# Mutating a minibinder against an aphid SUMO-like protein

A glycine, the one residue with no side chain, leaves a low spot on the helix of small ubiquitin-related modifier 2-like from Aphidini. That helix and a neighboring strand form the target site for an 88-residue minibinder. Every structure and outcome here comes from computational prediction, and none is measured.

Target sequence: MAGNKGDAPEHINLKVLSPDNNVINFKMRIHTPFKKLMNAYCGRTGMDKTTTRFRYDGERFNETDTPYSTRMKEGDTIEVYLEQTGGCFYFNDY

Starting binder: DKAPFFKRLKDGSVVYNIDHLIEGPVDPEYVALFSNEDLKILIRISKLFVQSAKEDGDKKEVRQYKRKVRLFRKQLRKNRRTGRNASQ

Predicted structure:
């Protein structure tokens, strides 16, 4: 039986967890590309966009993804990591 | 009327409205409420939006975000001249 999806919100609140454990909250439409959130986060924090990595539930997602395409829910957390020199991410090991 | 770019919660955290950062109109009266520190943050964010819009070839967004940068810079200059009344 297919689930009922008729009540999905047009906007969503998401948390972005920084490497230093600070949380920044964003509100966005579910069809807005994450490129916008990533730029806002980097501008807010001063972090270099080329060295930051964004993950949801342990998985990377693309700048062109949206809350809708990733099936994110209200209040979900996006985790930020710094690029690790010489390190191996677990994606590569699987 | 006014487009809130961000809101401070009771616990001190801030919620940024992405859609207002990219699409919302910017009233001078609303911008005048921001601290100099907030204005500097908004300028950095808007500049990244300009760069991203240029990479996408979206001329409308480039014009929109450049206008926001100019407005925030204008307010920051005004605050420096009139802030705390020491500059009068």
């Amino acid at each position: 039986m297919a689930g009922n999806k008729g009540d999905a919100p047009e906007h969503i609140n998401l948390k972005v967890l920084s490497p230093d454990n600070n949380v920044i909250n964003f509100k966005m439409r579910i069809h807005t590309p994450f490129k916008k959130l990533m730029n806002a986060y980097c501008g807010r924090t001063g972090m270099d966009k080329t060295t930051t990595r964004f993950r949801y539930d342990g998985e990377r997602f693309n700048e062109t993804d949206t809350p809708y395409s990733t099936r994110m829910k209200e209040g979900d957390t996006i985790e930020v990591y710094l690029e690790q020199t010489g390190g191996c991410f677990y994606f590569n090991d699987y | 009327d006014k487009a809130p770019f961000f809101k401070r919660l009771k616990d001190g955290s801030v919620v940024y409205n992405i859609d207002h950062l990219i699409e919302g109109p910017v009233d001078p009266e609303y911008v005048a409420l921001f601290s100099n520190e907030d204005l500097k943050i908004l300028i950095r964010i808007s500049k990244l939006f300009v760069q991203s819009a240029k990479e996408d070839g979206d001329k409308k967004e480039v014009r929109q975000y450049k206008r926001k940068v100019r407005l925030f810079r204008k307010q920051l200059r005004k605050n420096r001249r009139t802030g705390r009344n020491a500059s009068q």

The binder's strand 2 pairs with the target's backbone at N25 and K27. Its helix 1 sits by target M28 and K36, and its helix 3 follows the target helix from K35 to R44. Each step mutates the template, meaning the best design so far, and is compared with it.

## Step 1: Y16Q and S52W

What happens with glutamine in strand 2 and a bulky tryptophan in helix 3?

Result: Predicted affinity decreases sharply. In the template, Y16 lies against target I24, F26 and R44, while S52 only grazes target K35 and N39. The mutant cannot be placed reliably on the target, so lost aromatic packing and crowding by tryptophan both remain guesses.

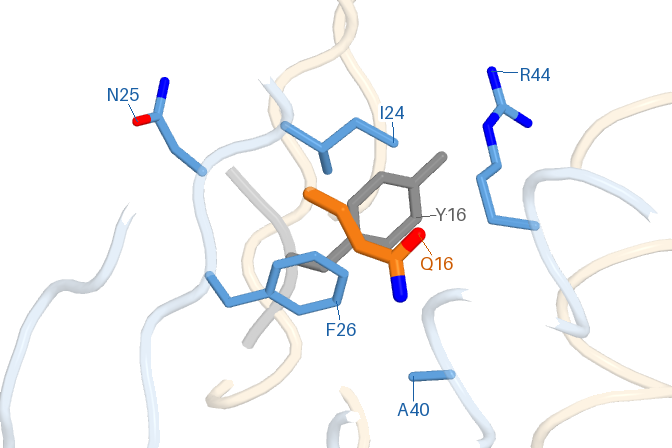
Y16Q, with the old side chain gray, the new one orange, and target I24, N25, F26, A40 and R44 blue. These views use one predicted model apiece and draw its polar contacts as dashes; the text counts only contacts that most of the models share.

## Step 2: K7E

Does reversing a charge in strand 1 matter?

Result: K7E is predicted to be harmless, and the template stays. Neither side chain keeps contact with the target, which may explain the tolerance. Elsewhere, binder D19 gains a salt bridge to target R29.

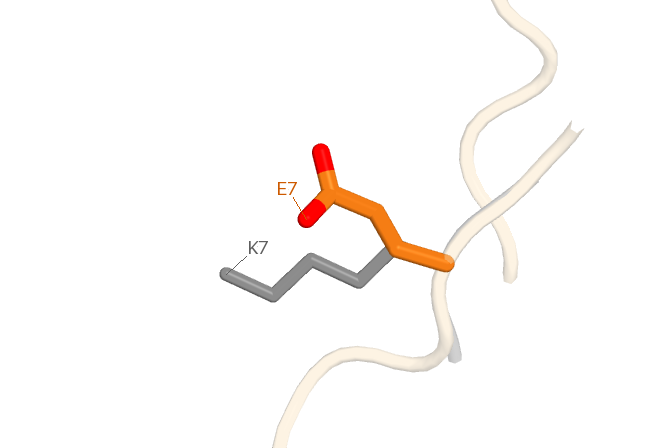
K7E, with no target residue near enough to draw.

## Step 3: Y16L and R44N

How do leucine in strand 2 and asparagine in helix 3 fare?

Result: Predicted affinity holds level, and neither mutation is kept. Like tyrosine, L16 pairs its backbone with target N25 and K27 and touches F26 and R44, but it gives up the I24 contact and the hydrogen bond to target R44. Binder N44 still meets target G43, without arginine's hydrogen bonds to the backbone. New hydrogen bonds from binder V14 to target N25 and binder Y65 to target K36 may compensate.

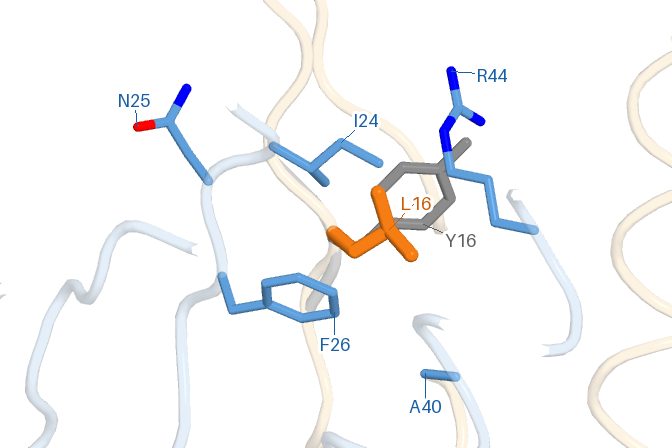
Y16L beside target I24, N25, F26, A40 and R44.

## Step 4: I22Q and S52T

What do glutamine in helix 1 and threonine in helix 3 bring?

Result: They bring a predicted loss. Q22 retains isoleucine's contact with target K36 and adds a hydrogen bond to it. Where serine hardly reaches, T52 rests on target K35 and hydrogen-bonds to N39. Binder D19 also gains a salt bridge to target R29, so the contacts do not explain the loss.

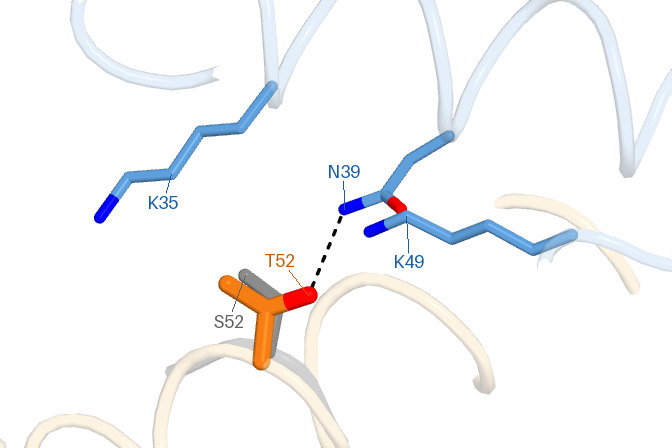
S52T beside target K35, N39 and K49.

## Step 5: E23Q and S52F

What if a loop loses its charge and helix 3 takes a phenylalanine?

Result: The pair is predicted to be very harmful. Q23 lacks glutamate's salt bridge to target R29. F52 reaches target N39 and K49, but binder L48 loses target N39 and binder F49 loses target K36. The ring may displace its neighbors, though its effect cannot be separated from that of E23Q.

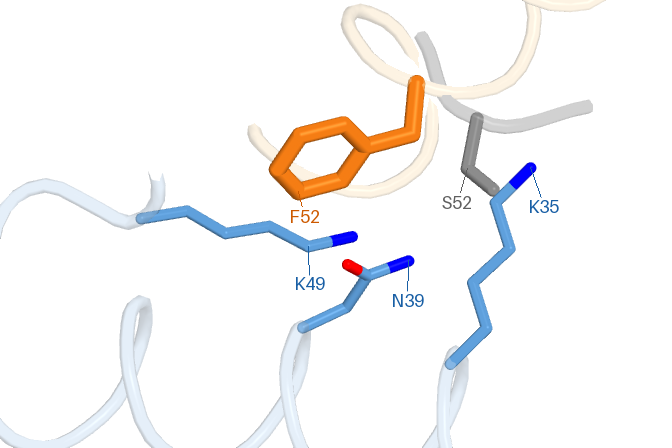
S52F beside target K35, N39 and K49.

## Step 6: I41W and L48Q

How does helix 3 respond to one larger and one more polar side chain?

Result: Predicted affinity decreases. W41 touches target R44 as isoleucine does, while Q48 keeps target N39 but loses C42. Binder F49 gains contact with target A40, and binder S52 a hydrogen bond to target N39. Either the added bulk or the added polarity could be responsible.

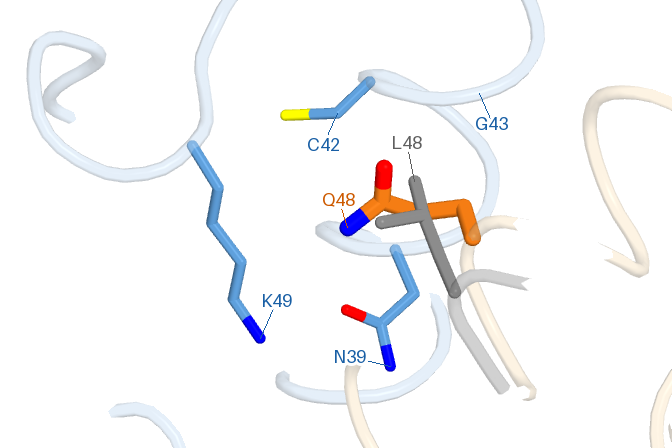
L48Q beside target N39, C42, G43 and K49.

## Step 7: R44H and I45L

What comes of placing histidine and leucine side by side in helix 3?

Result: A large predicted loss follows. H44 still touches target G43 but lacks the hydrogen bonds to the backbone of target G43 and R44. L45, like isoleucine, covers target A40 and G43. Step 3 sheds the same hydrogen bonds without net cost, which hints at leucine's different shape as the cause but does not isolate it.

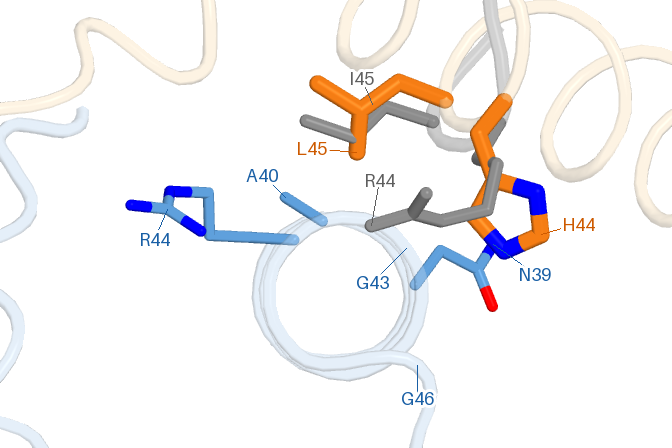
R44H and I45L beside target N39, A40, G43, R44 and G46.

## Step 8: D1S

Does serine in place of the binder's first residue make a difference?

Result: Predicted affinity increases, and D1S joins the template. Neither residue has a lasting contact with the target, so the interface offers no direct reason why removing this negative charge helps.

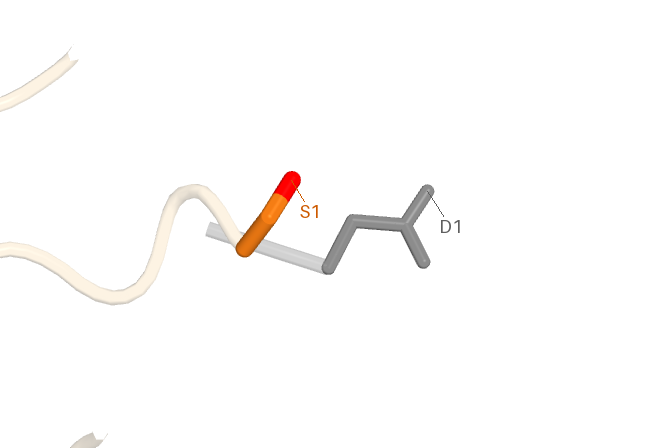
D1S, with no target residue close enough to show.

## Step 9: E61N

What happens when a helix 4 glutamate becomes a shorter, neutral asparagine?

Result: Predicted affinity is essentially unchanged, and the template keeps E61. Its salt bridge to target K36 disappears with N61, which makes no stable contact. That charge pair seems dispensable, perhaps because water competes for both partners.

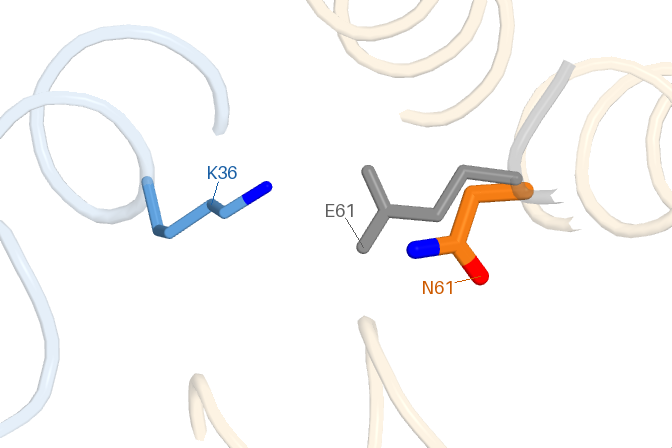
E61N beside target K36.

## Step 10: D19I

How does a hydrophobic residue fare in place of this helix 1 aspartate?

Result: D19I is predicted to be harmless but is not adopted. D19 touches target R29 and forms a salt bridge with it, whereas I19 spreads across target H11, K27, M28 and R29. Broader packing plausibly offsets the lost charge pair.

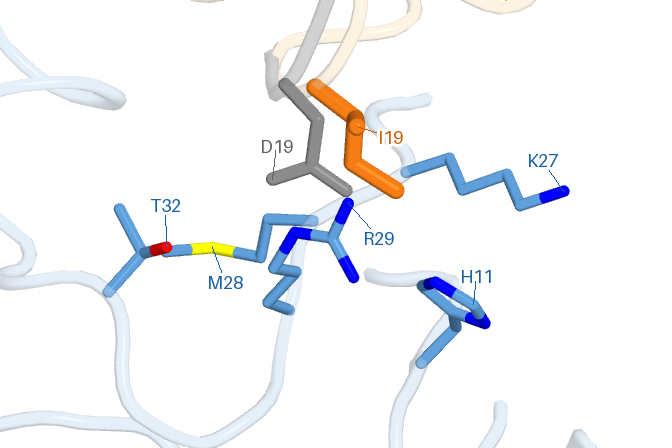
D19I beside target H11, K27, M28, R29 and T32.

## Step 11: F34L and N85D

What follows from a smaller hydrophobic residue in one loop and an acid in another?

Result: The pair is predicted to be helpful, and both mutations join D1S in the template. Neither position engages the target steadily, before or after. Binder Y65 gains a hydrogen bond to target K36, suggesting an indirect effect that cannot be assigned to either mutation.

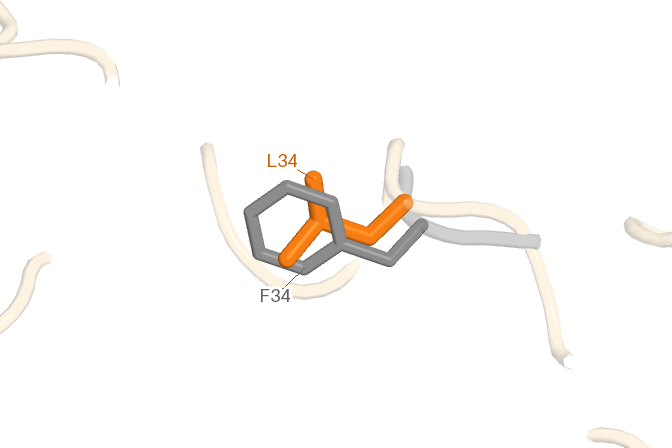
F34L, with no target residue within drawing range.

## Step 12: S87P

Does a proline near the binder's C-terminus change anything?

Result: There is no clear predicted gain or loss, so S87 stays. Proline restricts the backbone, but this loop position has no persistent target contact with either residue.

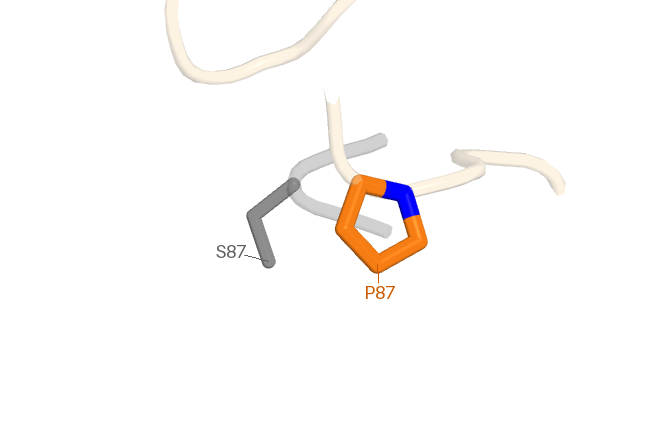
S87P, with no target residue near enough to draw.

## Step 13: I45V

What is the effect of trimming one carbon from this helix 3 isoleucine?

Result: Predicted affinity decreases steeply. V45 still meets target A40 and G43, so no partner is lost. Alanine and glycine offer little side chain of their own, and the binder probably has to fill the space over them precisely. That would also fit the loss with leucine in step 7.

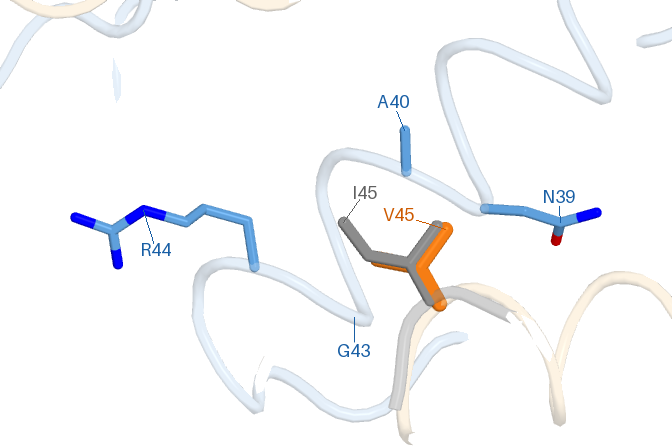
I45V beside target N39, A40, G43 and R44.

## Step 14: S46T

What does an extra methyl group do at the next position in helix 3?

Result: Predicted affinity stays about the same, as does the template. Neither serine nor threonine holds a target contact. Neighboring binder I45 now also reaches target R44, to no evident benefit.

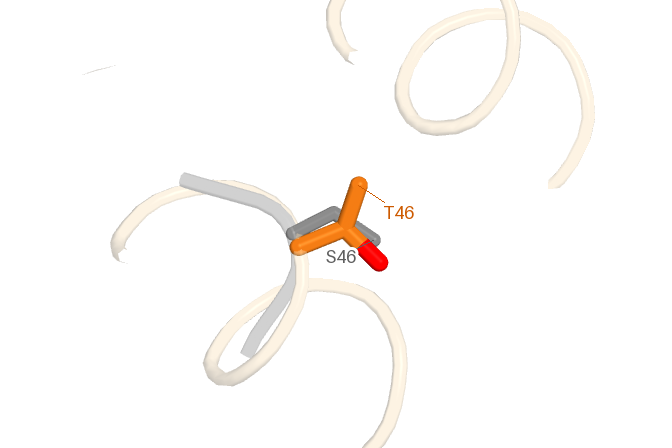
S46T, with no target residue close enough to show.

## Step 15: V14T and R73K

How do threonine in strand 2 and lysine in helix 4 compare with the template?

Result: Together they are predicted to be harmless, and neither is retained. T14 resembles valine in shape and likewise only brushes target N25. Position 73 stays positive and without a regular target partner.

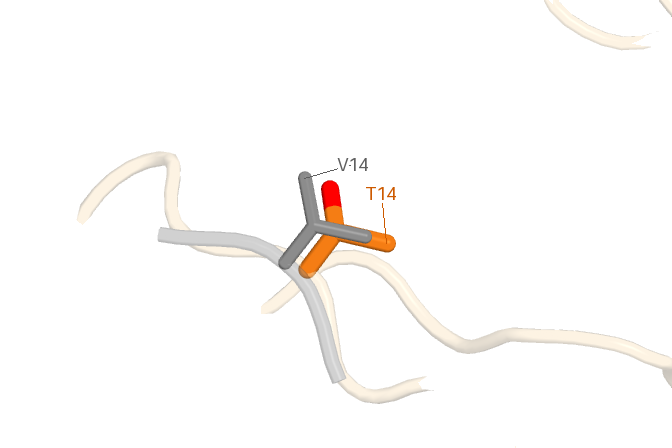
V14T, with no target residue drawn.

## Step 16: V14T and D56E

What if the same threonine comes with a longer acid in helix 3?

Result: Predicted affinity hardly moves, and the template stands. T14 again skims target N25, and E56 preserves aspartate's salt bridge to target K35. The flexible lysine can presumably accommodate either length.

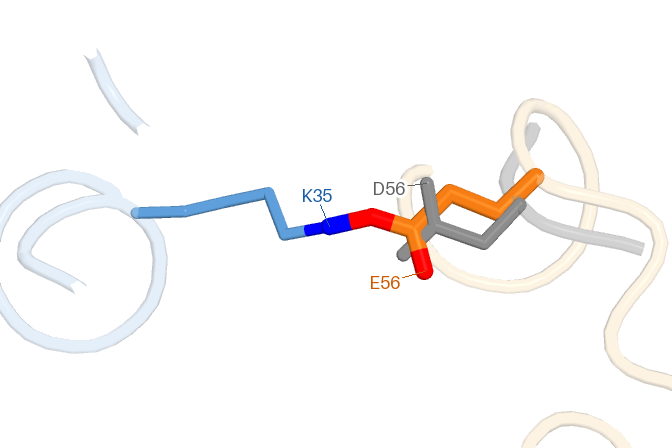
D56E beside target K35.

## Step 17: I18Q

What happens when this helix 1 isoleucine becomes a polar glutamine?

Result: The predicted loss is large. I18 nestles among target F26, M28, K36 and L37. Q18 keeps the backbone hydrogen bond to target K27 but trades packing against K36 for K27, and binder D19 loses its hydrogen bond to the backbone of target R29. Burying an amide in this mostly hydrophobic patch is probably costly.

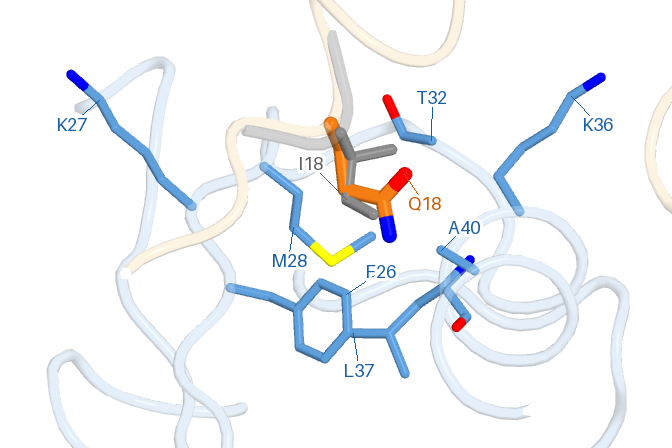
I18Q beside target F26, K27, M28, K36 and L37.

## Step 18: L48T

How does a short threonine do in place of this helix 3 leucine?

Result: The mutation is predicted to be neutral, and L48 stays. T48 keeps target N39 and loses C42, while binder Y65 loses its hydrogen bond to target K36 and the like-charged R44 residues of the two chains draw close. New packing of binder I45 on target R44 and binder F49 on target A40 may balance this. Losing C42 alone therefore seems unlikely to explain step 6.

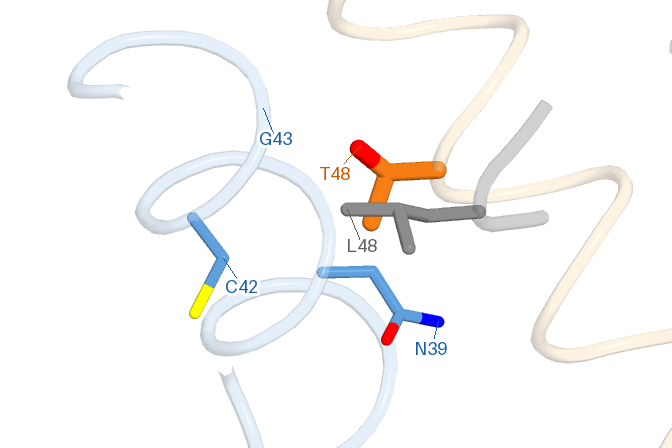
L48T beside target N39, C42 and G43.

## Step 19: I41Q

What does glutamine do in place of an isoleucine earlier in helix 3?

Result: I41Q is predicted to be strongly harmful. Both residues lie against target R44, so the partner is unchanged. Isoleucine's compact, nonpolar shape may suit the arginine's hydrocarbon stem better than an amide does, or than the bulky tryptophan of step 6.

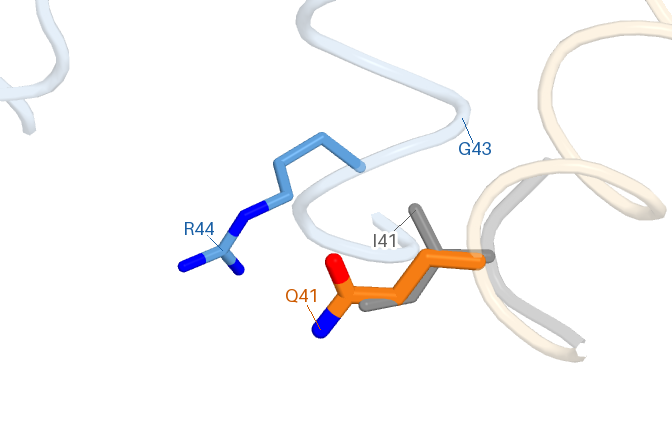
I41Q beside target G43 and R44.

## The final design

The best design is the template from step 11, carrying D1S, F34L and N85D. Its predicted affinity exceeds that of the starting binder, and its interface is modelled with confidence.

Final binder: SKAPFFKRLKDGSVVYNIDHLIEGPVDPEYVALLSNEDLKILIRISKLFVQSAKEDGDKKEVRQYKRKVRLFRKQLRKNRRTGRDASQ

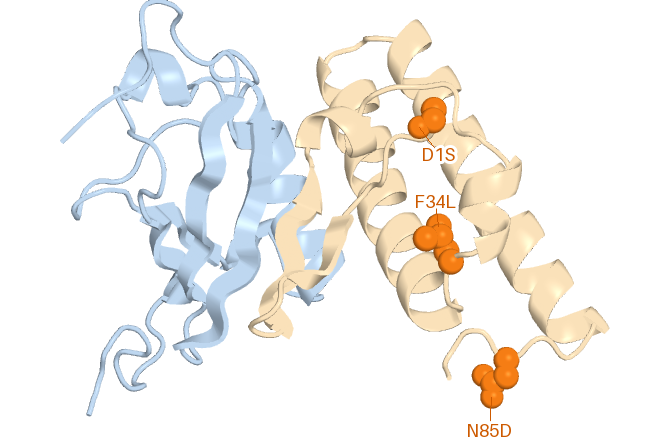
The final complex, with the target pale blue, the binder pale orange, and the side chains changed by D1S, F34L and N85D as orange spheres.

## What does this target want from a binder?

The predictions favor isoleucine at three binder positions: I18 in the patch around target F26, M28 and L37, I41 against target R44, and I45 over target A40 and G43. Glutamine at 18 or 41, or even valine at 45, is enough for a large predicted loss. Alongside them, binder strand 2 pairs with the backbone of target N25 and K27, and position 16 appears to suit a side chain with a hydrophobic surface, such as tyrosine or leucine.

The surrounding positions look more forgiving. Predicted affinity holds with isoleucine at binder position 19, threonine at 48, either acid at 56 and asparagine at 61, and added hydrogen bonds do not ensure a gain. The predicted gains come from loop mutations with no steady target contact, for reasons that remain unclear.

The predictions argue against making the central isoleucines polar or reshaping position 45. They also lean toward a small serine at binder position 52, since every larger residue tried there accompanies a predicted loss, though always together with a second mutation.